Biochemist: The target is an acetyltransferase from Pseudomonadota: MSRMLSDIAKNISRFIEKIERMASYSQIKYCKKAGCRITLGKNVKIENPECVVLGDNVHINDYVWISIPSVEHILEQDIKDISPELIIGDNSYVGRFGTIACVTNVCIGRDVLISDRVYIGDSVHNWHIKNIPIKEQGISSPGPIVIGNGTWVGINVSILPNVTIGKNCVIGANSVVTKSIPDFSVYAGIPARSINRNNK

The starting minibinder is: SYDAERSARELRDELRDLVRALRAAVNIVRRFGLDATYLLFLIRQQIRAVESAIRLFRAFGVNERYIEFAEDSLRRLRAMERELS

Computed backbone of the complex, before any changes:
């Protein structure tokens, strides 16, 4: 009896996991554009998918959150004339538990490897008005984010607004990227800095 | 692309096996007067999963036979729940 119920419980769990993957895939049809061979993990959440462009052979792994506020919400935030757009280029991979927050433009190139627990966000809360709680001061975008083709972003990296990371870069684990990074660079740390300036 | 028809077929086959296994467990629990608490939890968990499957099958527009099978399985699971309640 105990083994019978244990086997049933395992099989129910497998059934549920397939349902969660199917639910993730149901979001693709609402994307602005989506290519072939897209792989979505379980419990991927894509807010306002009409703002998302996915290339071919894109892999978005389990528990990734793509956070794009509604146009109505953006207009309430002094971010005018902005049509949010997230692009994930061909053959790119987004690891588990990642967050991509987009209020203006986030462009991930082709052949990009984004490891687990990476944060990419192009907005900040306004904080300069005295006597008003920060949560009531709205948001703004200091600028877009670009991650160049072929770049590897390590585990638990944060990429902040107005950053262009060049092609074929390496960003070390646990780094905070606050400034743009040239092509073929290796950066790490808090804030991220060049590790090796002899690019060959 | 995502192959919704293949996924629906695989889920149908798994659901068939699960319904059979759950019915067998219900029969044992009732025949021998065993504690049904955990089995009832598993049945309720499976009911919720099948309800989700039906919604997804409709959203993807899979062949109606998969929806009909899932609805029949749901009726069987609800009967098992009532028998143990």
């Amino acid at each position: 009896m105990s083994r019978m119920l244990s086997d049933i419980a395992k099989n129910i769990s497998r059934f549920i996991e397939k349902i969660e993957r199917m639910a993730s895939y149901s979001q693709i049809k609402y994307c602005k554009k989506a290519g072939c061979r897209i792989t979505l993990g379980k419990n991927v959440k894509i807010e306002n998918p009409e703002c998302v462009v996915l290339g071919d052979n894109v892999h978005i792994n389990d528990y990734v959150w793509i956070s794009i506020p509604s146009v109505e919400h953006i207009l309430e935030q002094d971010i005018k004339d902005i049509s949010p757009e997230l692009i994930i280029g061909d053959n790119s991979y987004v690891g588990r538990f990642g967050t991509i927050a987009c209020v203006t433009n986030v462009c991930i190139g082709r052949d990009v490897l984004i490891s687990d627990r990476v944060y990419i966000g192009d907005s900040v809360h306004n904080w300069h008005i005295k006597n008003i709680p920060i949560k009531e001061q709205g948001i703004s975008s200091p600028g877009p984010i670009v991650i160049g083709n072929g770049t590897w972003v390590g585990i638990n990296v944060s990429i902040l607004p107005n950053v262009t990371i060049g092609k074929n870069c390496v960003i070390g684990a646990n780094s905070v990227v606050t400034k743009s990074i040239p092509d073929f660079s290796v950066y790490a740390g808090i804030p991220a800095r060049s590790i090796n300036r002899n690019n060959k | 692309s995502y192959d919704a028809e293949r996924s629906a077929r695989e889920l149908r086959d798994e659901l068939r096996d699960l319904v059979r296994a759950l019915r067998a467990a219900v029969n044992i629990v009732r025949r021998f007067g065993l504690d049904a608490t955990y089995l009832l939890f598993l049945i309720r968990q499976q009911i919720r999963a099948v309800e989700s499957a039906i919604r997804l099958f409709r959203a993807f527009g899979v062949n109606e036979r998969y929806i009909e099978f899932a609805e029949d399985s749901l009726r069987r699971l609800r009967a098992m729940e009532r028998e143990l309640s």

Structural biologist: Every structure and binding effect here is computed, not measured.

Biochemist: In the first round, is the A59F variant predicted to bind more strongly than the starting design?

Structural biologist: No, about equally. Ala59, in the binder's second helix, grazes target Lys29. Phenylalanine reaches target Ser26 and Tyr30, but to no apparent benefit, so alanine stays.

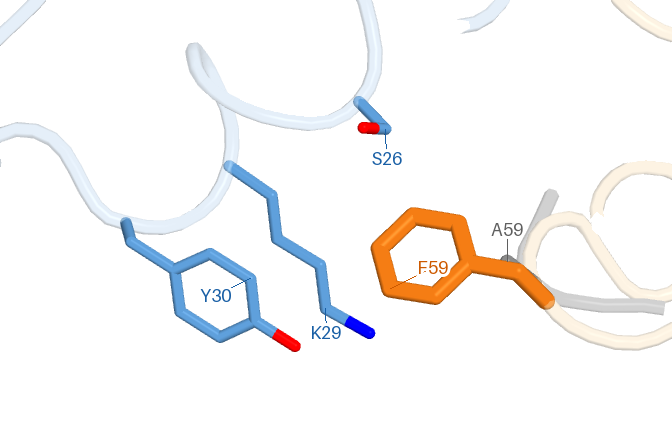
A59F beside target Ser26, Lys29 and Tyr30, with the old side chain gray, the new one orange and target residues blue. Each close-up shows one of several predicted models, with close polar atoms joined by dashes; the text goes by what most predictions agree on, which may be fewer bonds.

Biochemist: True or false: F60M, next door, weakens predicted binding.

Structural biologist: False; it barely shifts. Methionine covers target Met22, Tyr25 and Ser26 just as the ring does, suggesting that a flexible hydrophobic chain also serves. We keep Phe60.

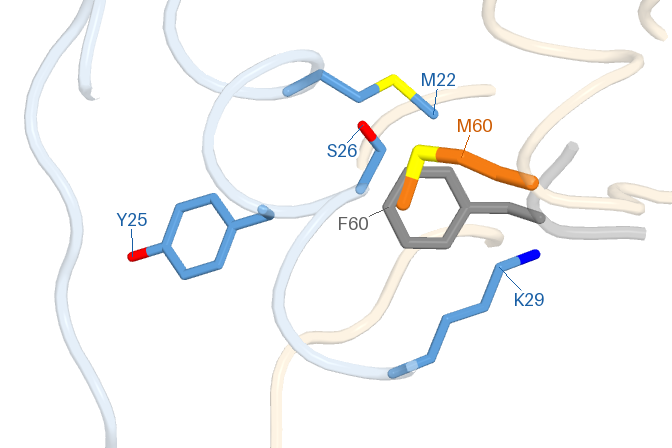
F60M with target Met22, Tyr25, Ser26 and Lys29.

Biochemist: If F32Y and A59F were the only differences, would modelled binding remain the same?

Structural biologist: Yes, roughly. Neither ring at position 32, in the first helix, steadily touches the target. Phe59 lies against target Ser26, Lys29 and Tyr30, again without evident gain. Neither mutation is retained.

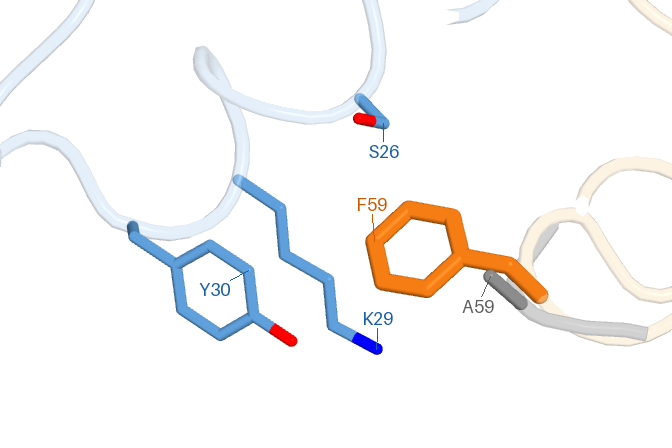
A59F with target Ser26, Lys29 and Tyr30.

Biochemist: Is the L18I variant predicted to be stronger than the running best?

Structural biologist: No, equivalent. From the first helix, both isomers meet target Asn11, Ile12 and Phe15, so this patch seems to tolerate either branching pattern. Leucine stays.

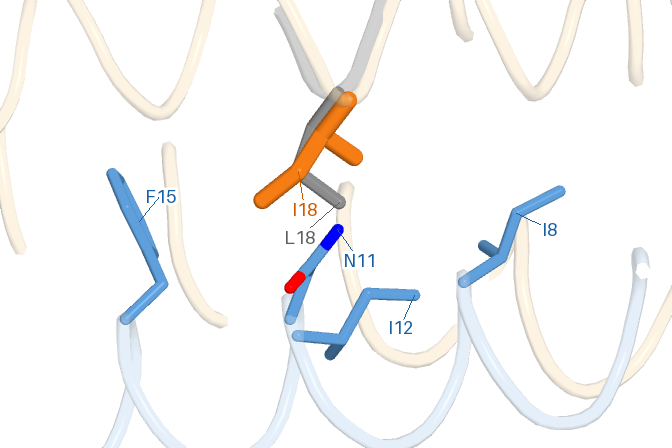
L18I with target Ile8, Asn11, Ile12 and Phe15.

Biochemist: True or false: S1D is expected to weaken binding.

Structural biologist: False, predicted binding strengthens. Ser1, at the binder's N-terminus, only brushes target Arg37. Aspartate settles against Cys36 and Arg37 in a target loop and hydrogen-bonds to the arginine's backbone, which plausibly anchors this end. S1D joins the running best.

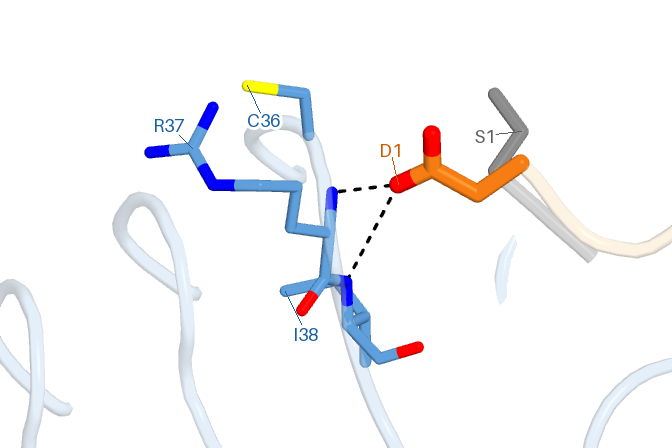
S1D with target Cys36, Arg37 and Ile38.

Biochemist: If Q46L were the only difference from the running best, would computed binding hold steady?

Structural biologist: No, it would decrease. Gln46, in the second helix, rests on target Ile12, whereas leucine contacts Phe15 instead. Losing Ile12 or the polar tip may outweigh the added hydrophobicity. We keep glutamine.

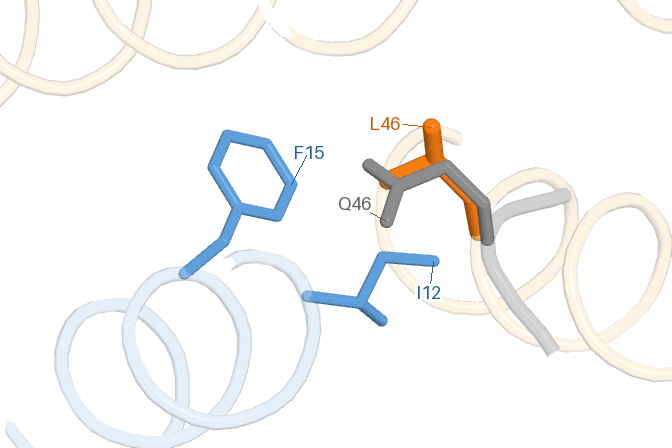
Q46L with target Ile12 and Phe15.

Biochemist: Do Y2F and Q45L together give a stronger predicted binder?

Structural biologist: No, a weaker one, so both are dropped. Position 2, in the N-terminal loop, still meets target Met22 and Tyr25, and position 45, in the second helix, still meets target Ile12 and Ile16. Each loses a polar group, but the contacts don't explain the decline.

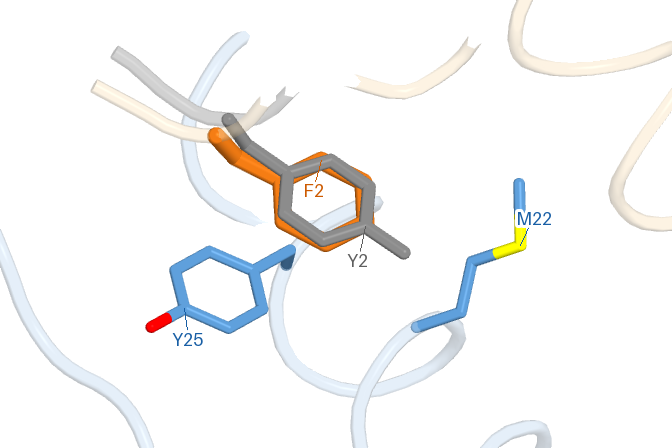
Y2F with target Met22 and Tyr25.

Biochemist: True or false: E14V with A53P weakens modelled binding.

Structural biologist: True, drastically, and both are discarded. Glu14, in the first helix, forms a salt bridge with target Lys18, while Ala53 skims target Phe15 and Ile19. The variant cannot be placed reliably, so its contacts are unknown. Valine removes the charge and proline probably disrupts the second helix; either could be responsible.

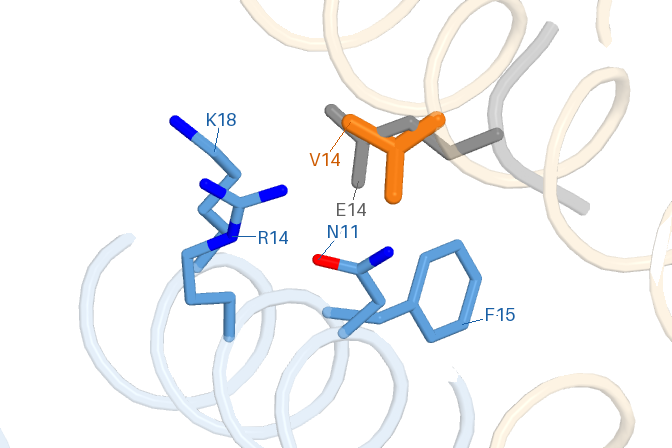
E14V with target Asn11, Arg14, Phe15 and Lys18.

Biochemist: With only L42W and F60I, would predicted binding remain the same?

Structural biologist: No, it would fall. Leu42, in the second helix, touches target Leu5, Ala9 and Ile12; tryptophan loses Leu5. Ile60 keeps target Met22 and Ser26 but loses Tyr25. Binder Gln45 also leaves target Ile12 and Ile16, perhaps displaced by the bulky indole. I can't apportion blame, and neither mutation stays.

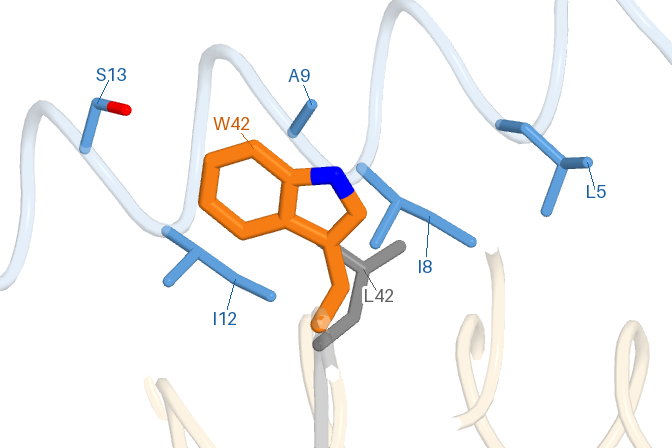
L42W with target Leu5, Ile8, Ala9, Ile12 and Ser13.

Biochemist: Is the variant with A4P and A25L, both in the first helix, predicted to beat the running best?

Structural biologist: Yes, it is stronger, and both carry forward. Position 4 hardly touches target Met22 either way. Ala25 only grazes target Met1, Met4, Leu5 and Ile8, whereas leucine nestles against them, although binder Ile28 loses target Met4 and binder Leu42 loses target Leu5. Filling that hydrophobic patch is a plausible cause, but proline, often tolerated at a helix's start, may contribute.

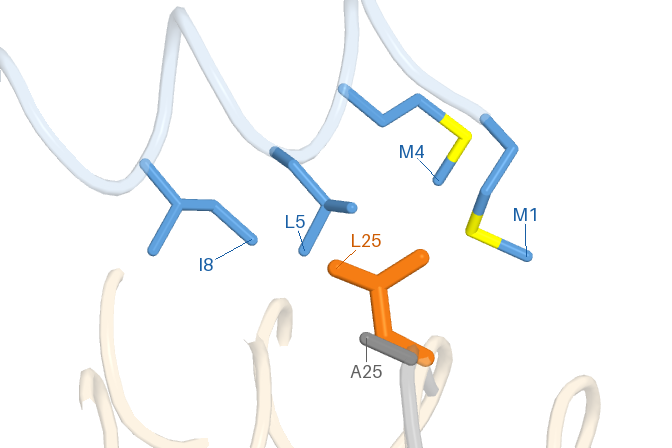
A25L with target Met1, Met4, Leu5 and Ile8.

Biochemist: True or false: E10R plus A21D lowers predicted affinity.

Structural biologist: True, so we keep neither. In the first helix, Glu10 now just brushes target Lys18; arginine makes no lasting contact and might be repelled. Asp21 touches target Ile8 as alanine does, but puts a charge against a hydrophobic side chain. Either could hurt.

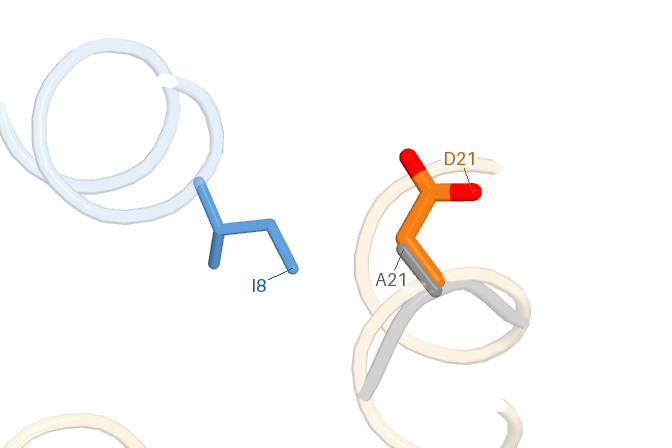
A21D with target Ile8.

Biochemist: If E14A and L25Y were the only differences, would modelled binding stay level?

Structural biologist: No, it would drop sharply, and both are set aside. Ala14 touches target Arg14 and Phe15 but cannot bridge to Lys18. A new salt bridge from binder Asp17 to target Arg14 evidently doesn't compensate. Tyr25 keeps leucine's partners, though binder Ala21, Ile28 and Tyr38 lose contacts with that patch.

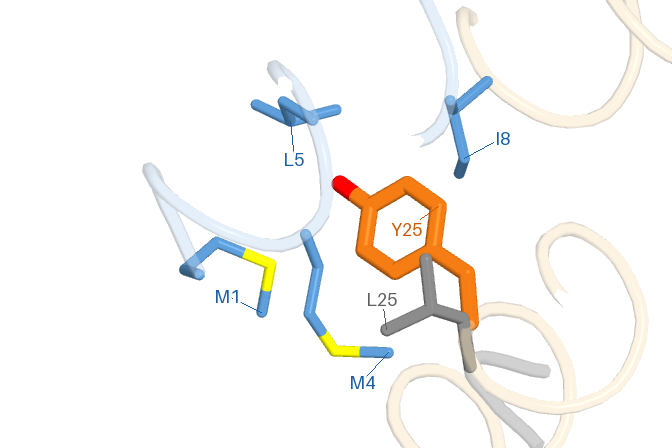
L25Y with target Met1, Met4, Leu5 and Ile8.

Biochemist: Is E14A with L25A predicted to bind more strongly than the running best?

Structural biologist: No, far more weakly; neither stays. Ala25 retains only target Met4, and the bridge to target Lys18 is again missing. Similar losses with large and small residues at 25 point toward the shared E14A, without isolating it.

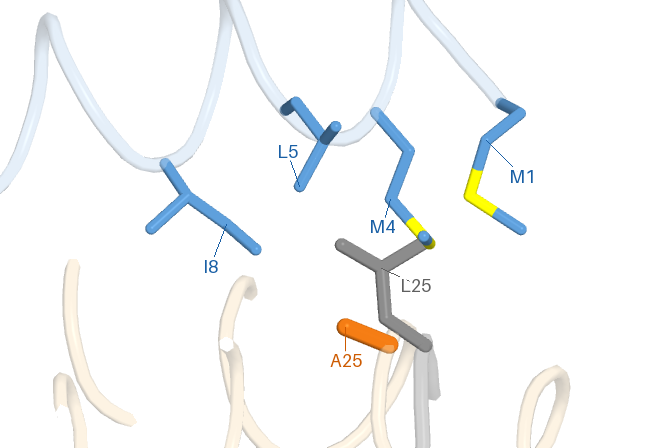
L25A with target Met1, Met4, Leu5 and Ile8.

Biochemist: True or false: L18I weakens predicted binding in the present running best.

Structural biologist: False; it hardly moves. Isoleucine again matches leucine's contacts with target Asn11, Ile12 and Phe15, so Leu18 remains.

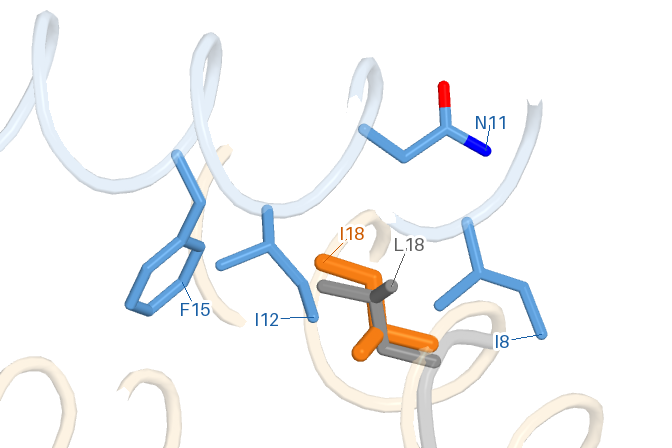
L18I with target Ile8, Asn11, Ile12 and Phe15.

Biochemist: If only P4M and E14Q differed, would computed binding be unchanged?

Structural biologist: No, it would fall steeply, so both are dropped. Binder Met4 gains a hold on target Met22 and Ser26, while binder Phe60 loses Met22 and binder Ala59 loses a backbone hydrogen bond to target Lys29. Gln14, shaped like glutamate but neutral, scarcely reaches target Phe15 and Lys18. That suggests the charge matters, though P4M may share responsibility.

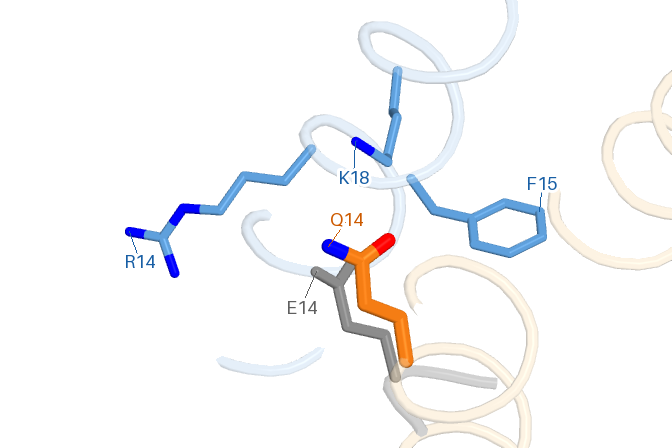
E14Q with target Arg14, Phe15 and Lys18.

Biochemist: Do S7A and L25F make a stronger predicted binder?

Structural biologist: No, an equivalent one. In the first helix, Ala7 gives up serine's faint contact with target Met22. Phe25 covers target Met1, Met4 and Leu5 but misses Ile8. A ring seems tolerable there, at least alongside S7A, but neither mutation is adopted.

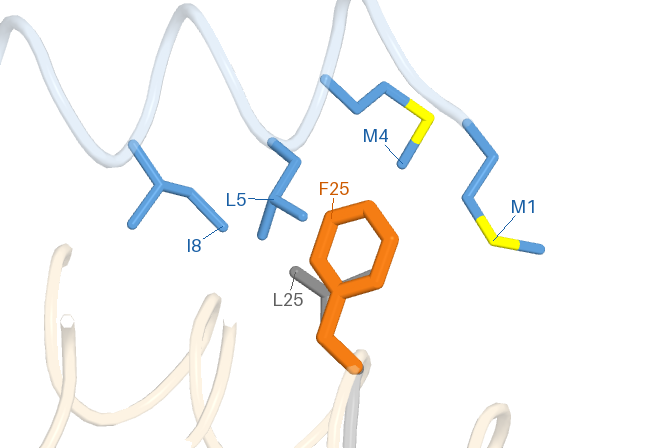
L25F with target Met1, Met4, Leu5 and Ile8.

Biochemist: True or false: Q46E weakens modelled binding.

Structural biologist: False; there is little change. Glutamate keeps target Ile12 and adds Phe15. Unlike leucine, it preserves glutamine's shape and polarity, which may be why it is tolerated. Gln46 stays.

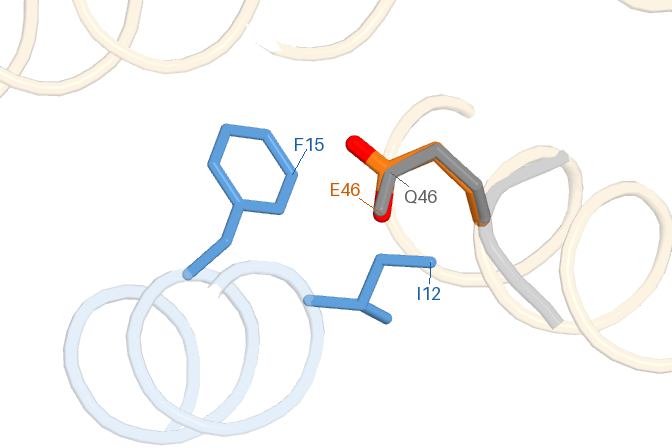
Q46E with target Ile12 and Phe15.

Biochemist: If I28V were the only difference, would predicted binding remain the same?

Structural biologist: Yes, essentially. Either side chain reaches target Met1 from the first helix, so isoleucine's extra carbon seems dispensable. The running best is unchanged.

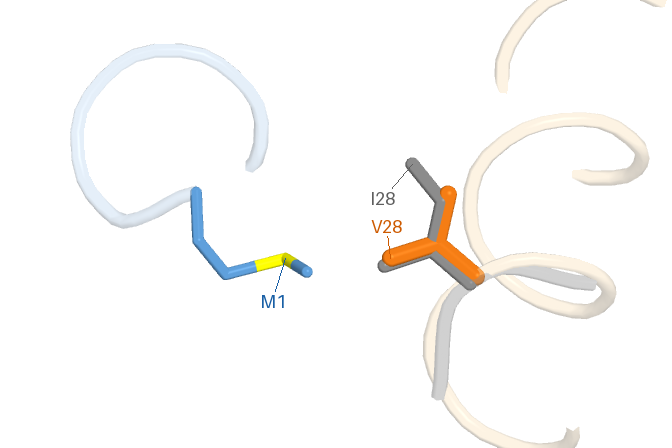
I28V with target Met1.

Biochemist: Which design comes out best overall?

Structural biologist: The one carrying S1D, A4P and A25L, predicted to bind far better than the start, with a confidently modelled interface: DYDPERSARELRDELRDLVRALRALVNIVRRFGLDATYLLFLIRQQIRAVESAIRLFRAFGVNERYIEFAEDSLRRLRAMERELS

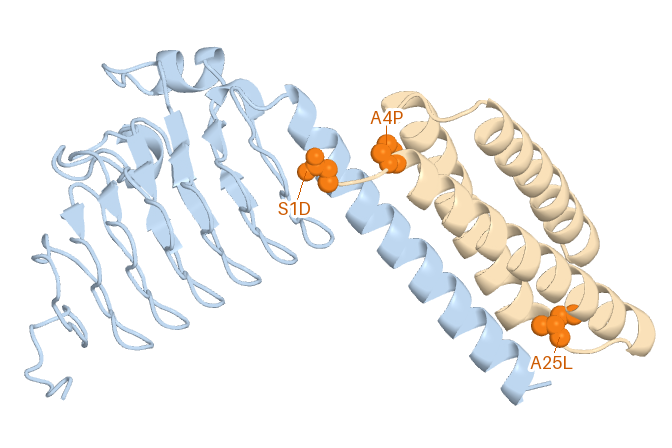
The final complex, with the target pale blue, the binder pale orange and side chains that differ from the start as orange spheres.

Biochemist: So what does this target want from a binder?

Structural biologist: The predictions favor hydrophobic coverage of its helical face, with well-placed acidic residues. Binder Leu25 covers target Met1, Met4, Leu5 and Ile8. Leucine or isoleucine at 18, with Leu11 and Leu42, covers the stretch around target Ile12 and Phe15. Leu56 and phenylalanine or methionine at 60 cover the area around target Met22.

They also favor Asp1, bonded to the backbone of target Arg37, glutamine or glutamate at 46, and Glu14 paired with target Lys18. Every variant lacking Glu14 is predicted to be far weaker, though each carries another mutation.

Avoid leucine at 46. On the less certain evidence of paired mutations, be wary of charge at 21, arginine at 10, tryptophan at 42, isoleucine at 60, proline at 53, and stripping the polar groups from 2 and 45. Extra contact alone, as with Phe59, brings no predicted gain.